Researcher: The site on this HEPN domain-containing protein from Nostocales mixes aromatic and aliphatic side chains with charges of both signs. How does a binder cover the greasy parts without stranding polar groups away from water?

The target sequence is: MAIPFTDREMEKAWSQNLCAYKNSQETSRTNAHRLLLFYAVECGLKAILMKRKGHKRSDSCTDISECQHNINKLLDCLGAGGSLNLPEIFISEVFDTRNNKEERKLNSGQINQMWRYGGKVISIVTQKQKASDEDIENKLLAISKWIMGEIERL

The starting minibinder, 68 residues long, is: SDEEEKREIRRALKEARDMAATLEIIIPFDIAEAKPGNEDDEEEIREMKSQLSDERDAIEDLERRLAQ

A model of the two together, with the target as the first chain:
């Protein structure tokens, strides 16, 4: 049985992880810091979802279990608008068993795995626009500002 | 050069320390959210714990190499 978190505990996880992220220097941030920001954003979105739906416990909120780590699904559940959505990305290529380059495409629910294992953002899938880890980090920061505004209205 | 090697070791050390610190923060929360008996959740936790152990080992090795 999963341990239920309260909406207050989820919000606390949001603020503590964001604070830990912000305590790092911008010029020295690594993928570990980006992962921490991803996790903070996830917790913040879940906290808003629980508070809006009146769920005091995370195990009572089916939207949380259905969304898991997918930031865009969480944003959609909250009606945040498409401008905040994380894009699909291509990360660094690998070679298949025939020595051909293999493109690796990730959606918004897979970005945390990439940063955990040292992958690098190469481009946004739309028109293969060149992009970086910092570009995705900045999109997560935009979501974090939206979260701060929503929590203040609650 | 020796200076270039030490710069690479320091960069690798920073990356390993940062990842270990982050995993120490998120693993307990992930454990608490996991559904008991869910294979995907249990595998993710195992992978994160294994990675934390590997990062700690790497830190020890890199610190030793830097001290030489």
């Amino acid at each position: 049985m999963a341990i239920p978190f309260t909406d207050r505990e989820m919000e606390k996880a949001w603020s503590q992880n964001l604070c830990a992220y912000k305590n790092s220097q911008e010029t020295s941030r690594t993928n570990a810091h980006r992962l921490l920001l991803f996790y903070a954003v996830e917790c913040g979105l879940k906290a808003i979802l629980m508070k809006r739906k009146g769920h005091k416990r995370s195990d009572s909120c089916t939207d949380i279990s259905e969304c898991q780590h997918n930031i865009n699904k969480l944003l959609d559940c909250l009606g945040a608008g498409g401008s905040l959505n994380l894009p699909e990305i291509f990360i660094s290529e690998v070679f298949d068993t025939r020595n051909n380059k293999e493109e690796r495409k990730l959606n918004s629910g897979q970005i945390n795995q990439m940063w955990r294992y040292g992958g690098k953002v190469i481009s946004i899938v739309t028109q293969k626009q060149k992009a970086s880890d910092e570009d995705i980090e900045n999109k997560l920061l935009a979501i974090s500002k939206w979260i701060m505004g929503e929590i203040e209205r609650l | 050069s020796d200076e270039e090697e030490k710069r690479e070791i320091r960069r690798a050390l920073k990356e390993a320390r940062d990842m270990a610190a982050t995993l120490e923060i998120i693993i307990p929360f992930d454990i608490a959210e996991a559904k008991p008996g869910n294979e995907d959740d249990e595998e993710e936790i195992r992978e994160m714990k294994s990675q934390l152990s590997d990062e700690r080992d790497a830190i020890e090795d890199l610190e030793r190499r830097l001290a030489q």

Modeller: Its first helix lies across the site, while its second reaches target H69, R116 and Y117. All structures and binding outcomes here come from computation, not experiment. Each candidate is compared with the parent, the best design so far.

Researcher: What does M19F, in the binder's first helix, do?

Modeller: Predicted affinity falls. Binder M19 rests against target A32 and R116, and the phenylalanine variant cannot be placed reliably. A rigid ring may fit poorly where a flexible chain can adapt.

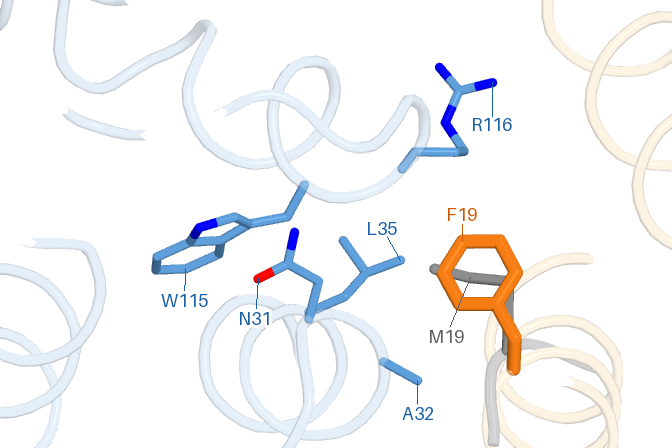
M19F near target A32, L35 and R116, with the old side chain gray, the new one orange and target residues blue. Here and below, any dashes link polar atoms that lie close in one sampled model; the discussion ignores those that don't recur across predictions.

Researcher: And K14L/E15S/P36L, spanning that helix and the following loop?

Modeller: It comes out far behind in the prediction. In the parent, K14 hydrogen-bonds to the backbone of target S28, E15 grazes target T30, and P36 touches target M1. Leucine's side chain cannot supply that hydrogen bond, but with three substitutions and no dependable structure, the cause stays open.

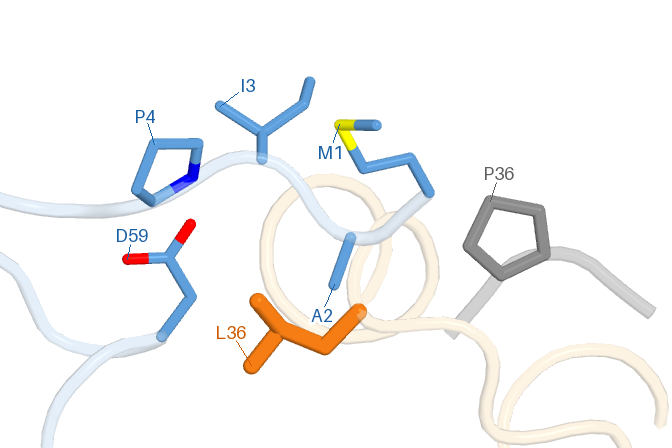
P36L, laid onto the parent's pose, near target M1, A2, I3 and P4.

Researcher: How does D18Y, in the first helix, fare?

Modeller: It is computed to be strongly unfavorable. Binder D18 hydrogen-bonds to target T30 and sits against H33. The variant's position is uncertain, though tyrosine is plausibly too bulky for this polar contact.

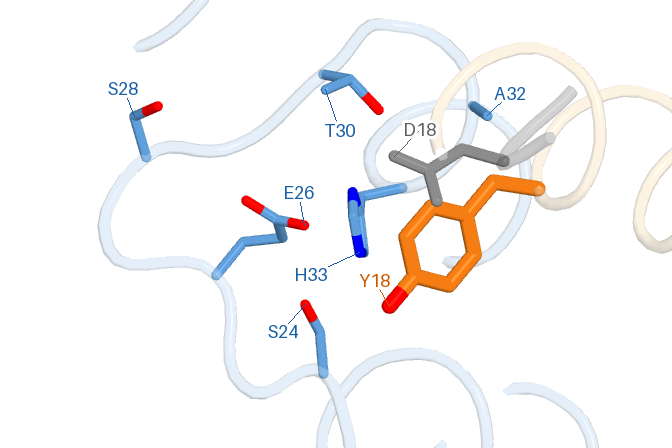
D18Y near target S28, T30 and H33.

Researcher: What about D18E?

Modeller: This is expected to reduce affinity too, and no trustworthy pose emerges. Glutamate keeps the charge and adds one methylene, so the contact with target T30 may depend on reach.

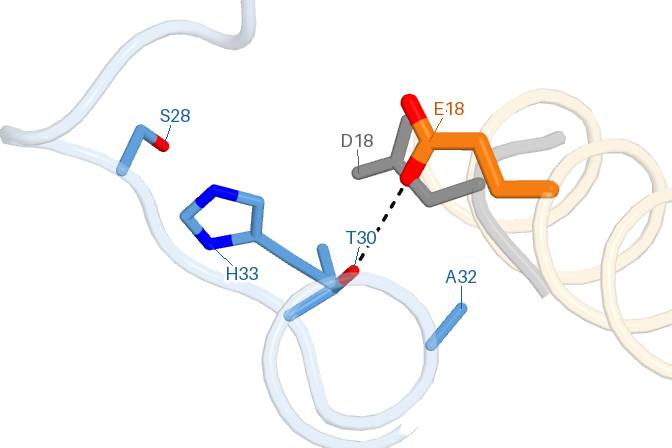
D18E beside target T30, A32 and H33.

Researcher: Suppose the first helix takes D18Y/T22N/F29L.

Modeller: Predicted affinity falls sharply, leaving the binding geometry unresolved. Binder T22 normally hydrogen-bonds to the backbone of target A32 and touches L35 and L36, while binder F29 nestles among target F5, M10, Y39 and C43. Asparagine is more polar and leucine gives up the ring, but D18Y is very costly alone, so their share is unknown.

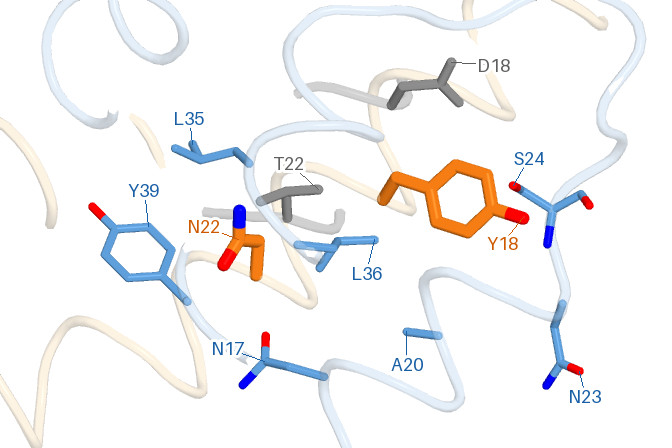
T22N and D18Y with target N17, L35, L36 and Y39.

Researcher: And D18N by itself?

Modeller: It comes out behind in the prediction, again without a reliable placement. Asparagine keeps roughly the size but drops the charge. Together, the three replacements suggest that the spot beside target T30 and H33 prefers a short carboxylate. The starting design remains the parent.

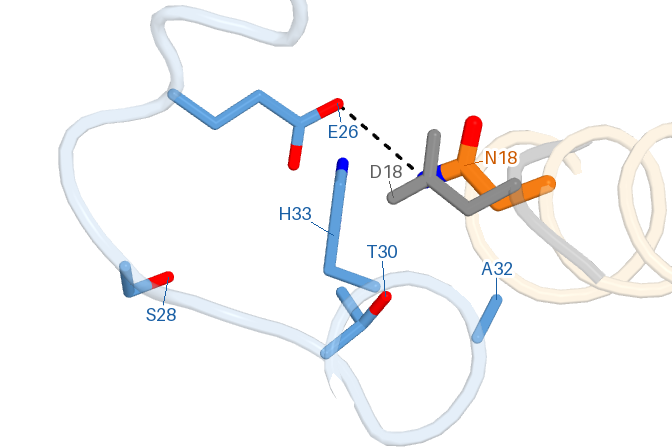
D18N near target E26, T30 and H33.

Researcher: What happens with binder A32G, late in the first helix?

Modeller: Predicted affinity is about unchanged, so alanine stays. Glycine loses the methyl group's contact with target I3 and F5 but retains the backbone-to-backbone hydrogen bond with I3. That methyl apparently contributes little.

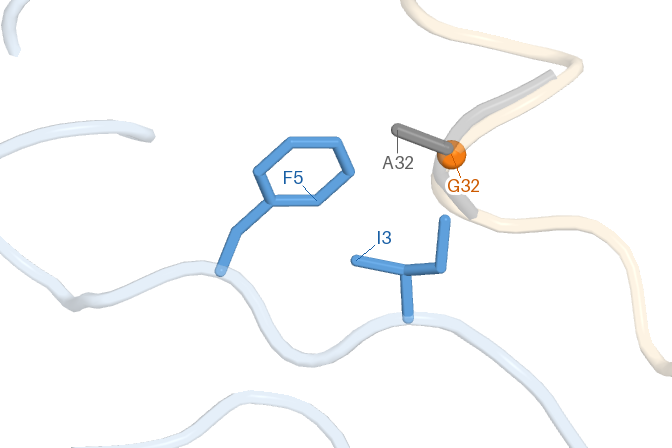
A32G beside target I3 and F5.

Researcher: And A32R at the same position?

Modeller: Predicted affinity rises. Arginine preserves alanine's contacts, adding a hydrogen bond to the backbone of target P4 and a salt bridge with target E9. Its long, positively charged side chain reaches partners that alanine cannot, which probably explains the gain. This candidate becomes the parent.

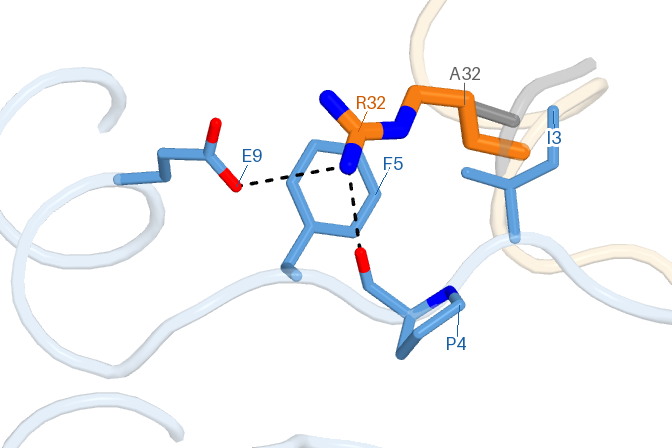
A32R with target I3, P4, F5 and E9.

Researcher: What does R32E do to that parent?

Modeller: It is expected to reduce affinity greatly. Glutamate still touches target I3 and F5, but the salt bridge and the hydrogen bonds to I3 and P4 disappear. Repulsion from target E9 is a reasonable guess at one cause.

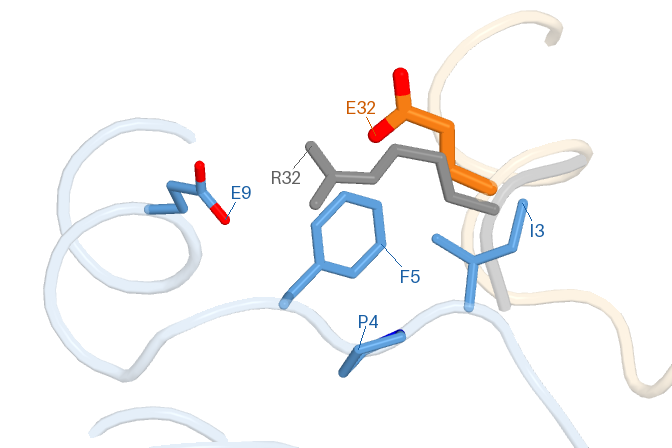
R32E with target I3, P4, F5 and E9.

Researcher: How about the neighboring substitution, E33Q?

Modeller: The prediction is essentially level. Binder E33 touches target F5 and forms a salt bridge with K46, but lies near the like charge of target E42. Glutamine keeps the F5 contact and hydrogen-bonds to K46, while binder K35 gains a hydrogen bond to the backbone of target S65. Lost attraction and relieved repulsion may cancel. The parent keeps E33.

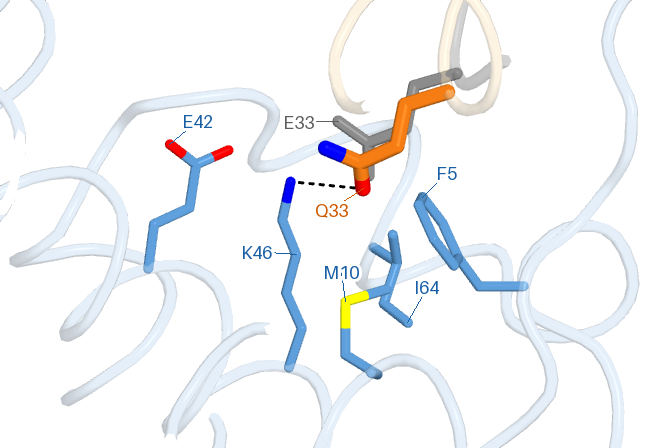
E33Q near target F5, E42 and K46.

Researcher: What about T22V, midway along the first helix?

Modeller: It is computed to be favorable. Valine has nearly threonine's shape, with a methyl replacing the hydroxyl. It gives up the hydrogen bond to the backbone of target A32 and rests against A32, L35 and L36. Those nonpolar neighbors probably suit a methyl better than a hydroxyl that must shed water. The parent now carries T22V/A32R.

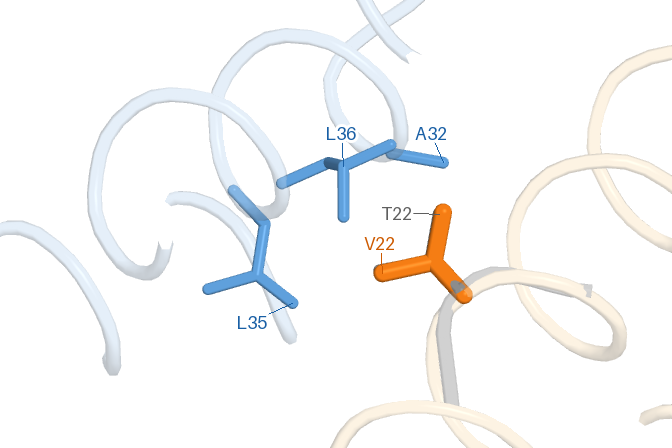
T22V among target A32, L35 and L36.

Researcher: How does D18E/F29Y/R32A compare?

Modeller: It comes out far behind in the prediction. Binder E18 still hydrogen-bonds to target T30 but approaches the negative charge of target E26. Binder Y29 touches target F5 and A13, leaving M10, Y39 and C43. Alanine forfeits the links to target P4 and E9, and binder K14 loses its packing against target S28. Earlier predictions favor both aspartate at 18 and arginine at 32, so several losses may add up.

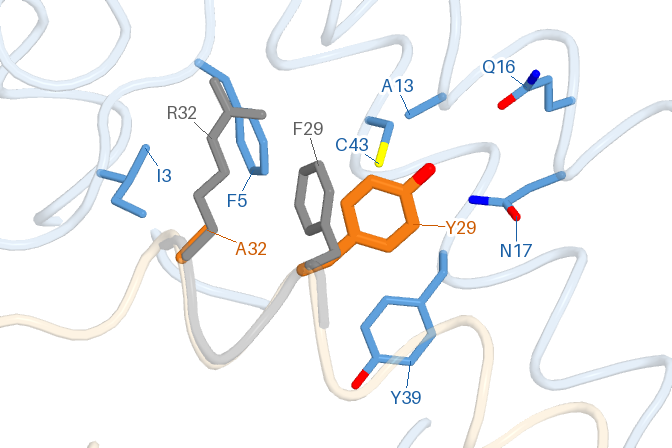
R32A and F29Y with target I3, F5, A13 and Y39.

Researcher: What does F29Y do alone?

Modeller: Predicted affinity hardly moves, and the parent is retained. The ring keeps phenylalanine's contacts with target F5, M10, Y39 and C43, and the hydroxyl hydrogen-bonds to target K46. Binder E47 also gains a hydrogen bond to target Y117. Tyrosine fits, then, but the new bonds may only repay the cost of removing water from polar groups.

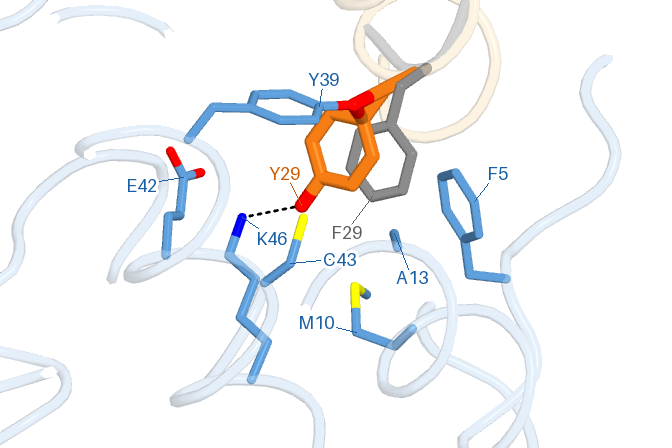
F29Y among target F5, M10, Y39, C43 and K46.

Researcher: And R32S?

Modeller: Predicted affinity falls steeply. Serine touches target I3 and F5 but loses the E9 salt bridge and the hydrogen bonds to I3 and P4. Since serine is neutral, a large loss here does not require repulsion. Both serine and glutamate lose the I3 bond that even glycine keeps, so that bond may matter alongside arginine's charge.

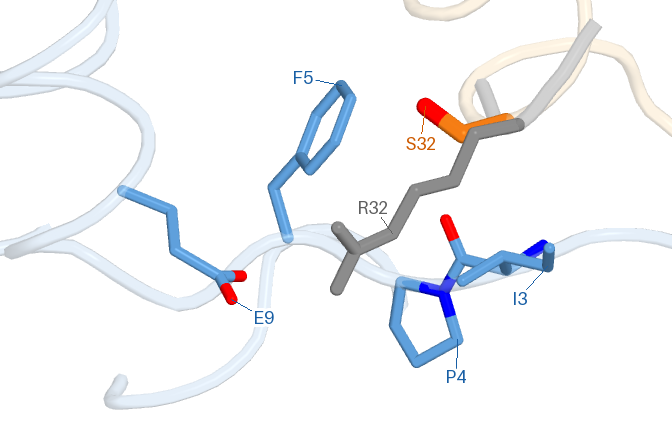
R32S beside target I3, P4, F5 and E9.

Researcher: Moving to the loop and second helix, what about K35Y/M48W/Q51Y?

Modeller: That combination is computed to be highly unfavorable. In the parent, K35 touches target S65, while M48 and Q51 lie against target R116, with Q51 hydrogen-bonding to both its backbone and side chain. Three aromatic rings might crowd this arrangement, but there is no credible pose to confirm it or single one out.

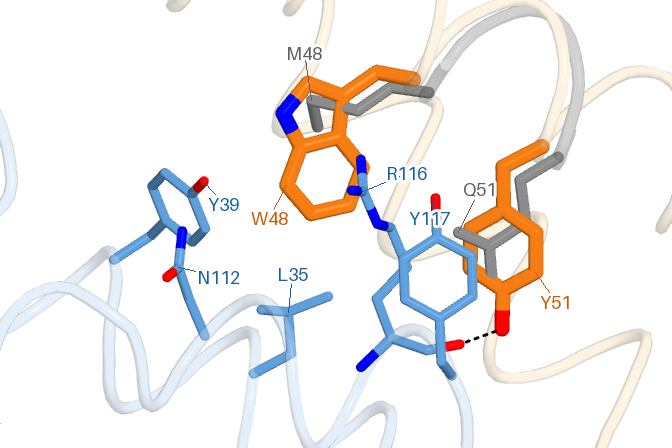
Q51Y and M48W near target N112, R116 and Y117.

Researcher: And E33D/E44Y/Q51E, across both helices?

Modeller: A large fall in affinity is predicted, and the bound arrangement is uncertain. Aspartate shortens the reach toward target K46, tyrosine replaces a hydrogen-bond partner of target H69, and glutamate cannot donate glutamine's hydrogen bond to the backbone of target R116. Any of these could contribute.

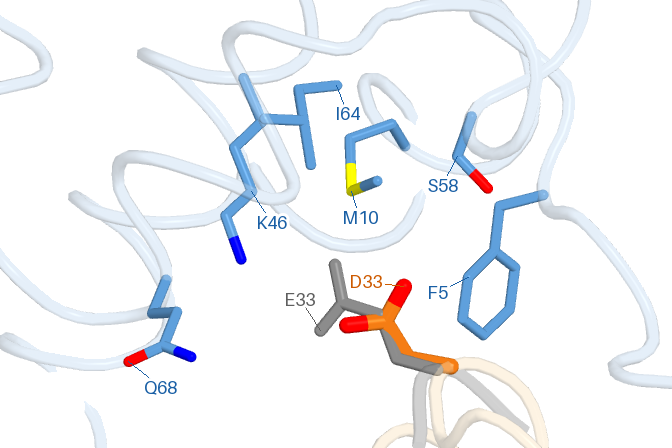
E33D near target F5, M10, K46 and S58.

Researcher: What comes of F29Y/E33M/E47D, also across both helices?

Modeller: It is expected to enhance affinity, and all three substitutions enter the parent. Binder Y29 lies against target F5, Y39, E42 and C43 and hydrogen-bonds to E42 and K46. It leaves target M10, which binder M33 now covers along with target F5 and S58. The salt bridge to target K46 is gone, as is the one to R116, since binder D47 only brushes R116 and Y117. Binder L23 also loses touch with R116.

F29Y alone is neutral in the prediction, so the gain seems to need at least one companion. Methionine may supply nonpolar packing while tyrosine satisfies the charged pair, but neither E33M nor E47D is examined separately.

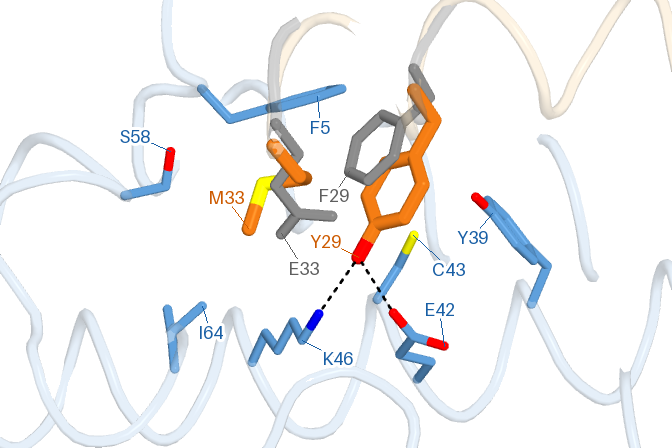
F29Y and E33M with target F5, Y39, E42, K46 and S58.

Researcher: How does Y29R/D30Y/K35L, in the first helix and loop, fare?

Modeller: It comes out far behind in the prediction. Binder R29 abandons tyrosine's partners, touching target Q16 and hydrogen-bonding to N17 instead. Binder Y30 still touches target Y39 but trades aspartate's hydrogen bond there for one to target H69. Binder L35 adds target S58 and I64 to lysine's contact with S65.

Elsewhere, binder I26, M33 and D41 gain contacts with target L36, C43 and H69, respectively. However, binder V22 loses target L35, and binder R32 loses its hydrogen bonds to target I3 and P4. The new contacts apparently cannot replace the disturbed ones, although no single substitution can be blamed.

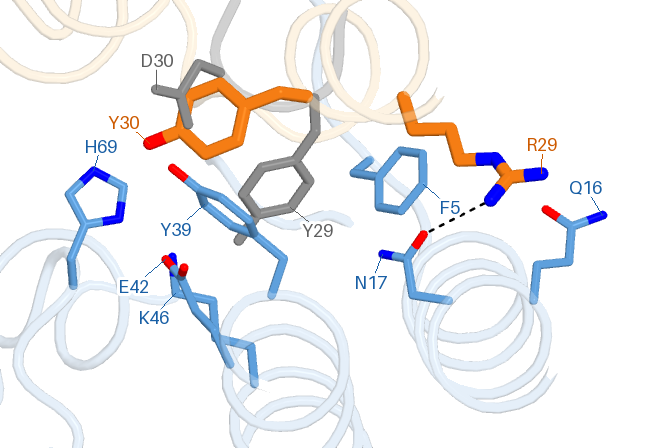
Y29R and D30Y with target Q16, N17, Y39 and H69.

Researcher: Which design is best overall?

Modeller: The one carrying T22V/F29Y/A32R/E33M/E47D. Its predicted affinity is far above the starting design's, and its interface is modelled with confidence.

Its sequence is: SDEEEKREIRRALKEARDMAAVLEIIIPYDIRMAKPGNEDDEEEIRDMKSQLSDERDAIEDLERRLAQ

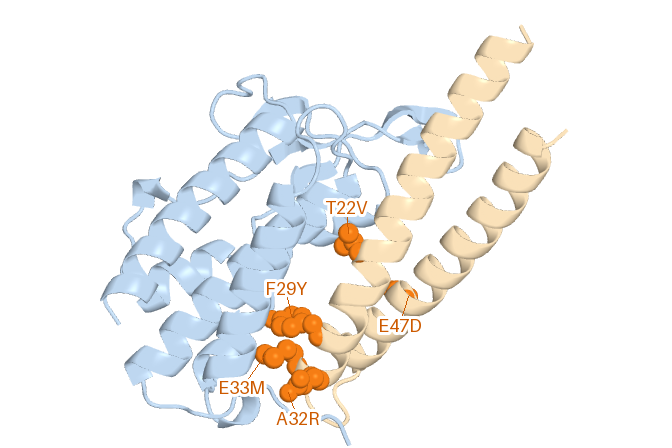
The whole final complex, with the target pale blue, the binder pale orange and the side chains of T22V/F29Y/A32R/E33M/E47D as orange spheres.

Researcher: So what does this target want from a binder?

Modeller: The predictions favor a largely nonpolar stripe along the first helix: binder M19, V22 and I26 over target A32, L35, L36 and Y39, then an aromatic ring at 29 against target F5, Y39 and C43. Tyrosine there does best in company with methionine at 33 and aspartate at 47.

They also favor precise polar contacts on either side: a short aspartate at 18 for target T30, and arginine at 32 for target E9 and the backbone of I3 and P4. The best design retains binder K14 by target S28, D30 by target Y39, E44 by target H69, and M48 and Q51 by target R116, although these positions change only in combinations.

The predictions argue against phenylalanine at 19, a longer or uncharged residue at 18, glutamate or serine at 32, and loading the loop and second helix with aromatics together. An extra hydrogen bond is no guarantee of higher predicted affinity, and among nonpolar neighbors, as at position 22, giving one up can be favorable.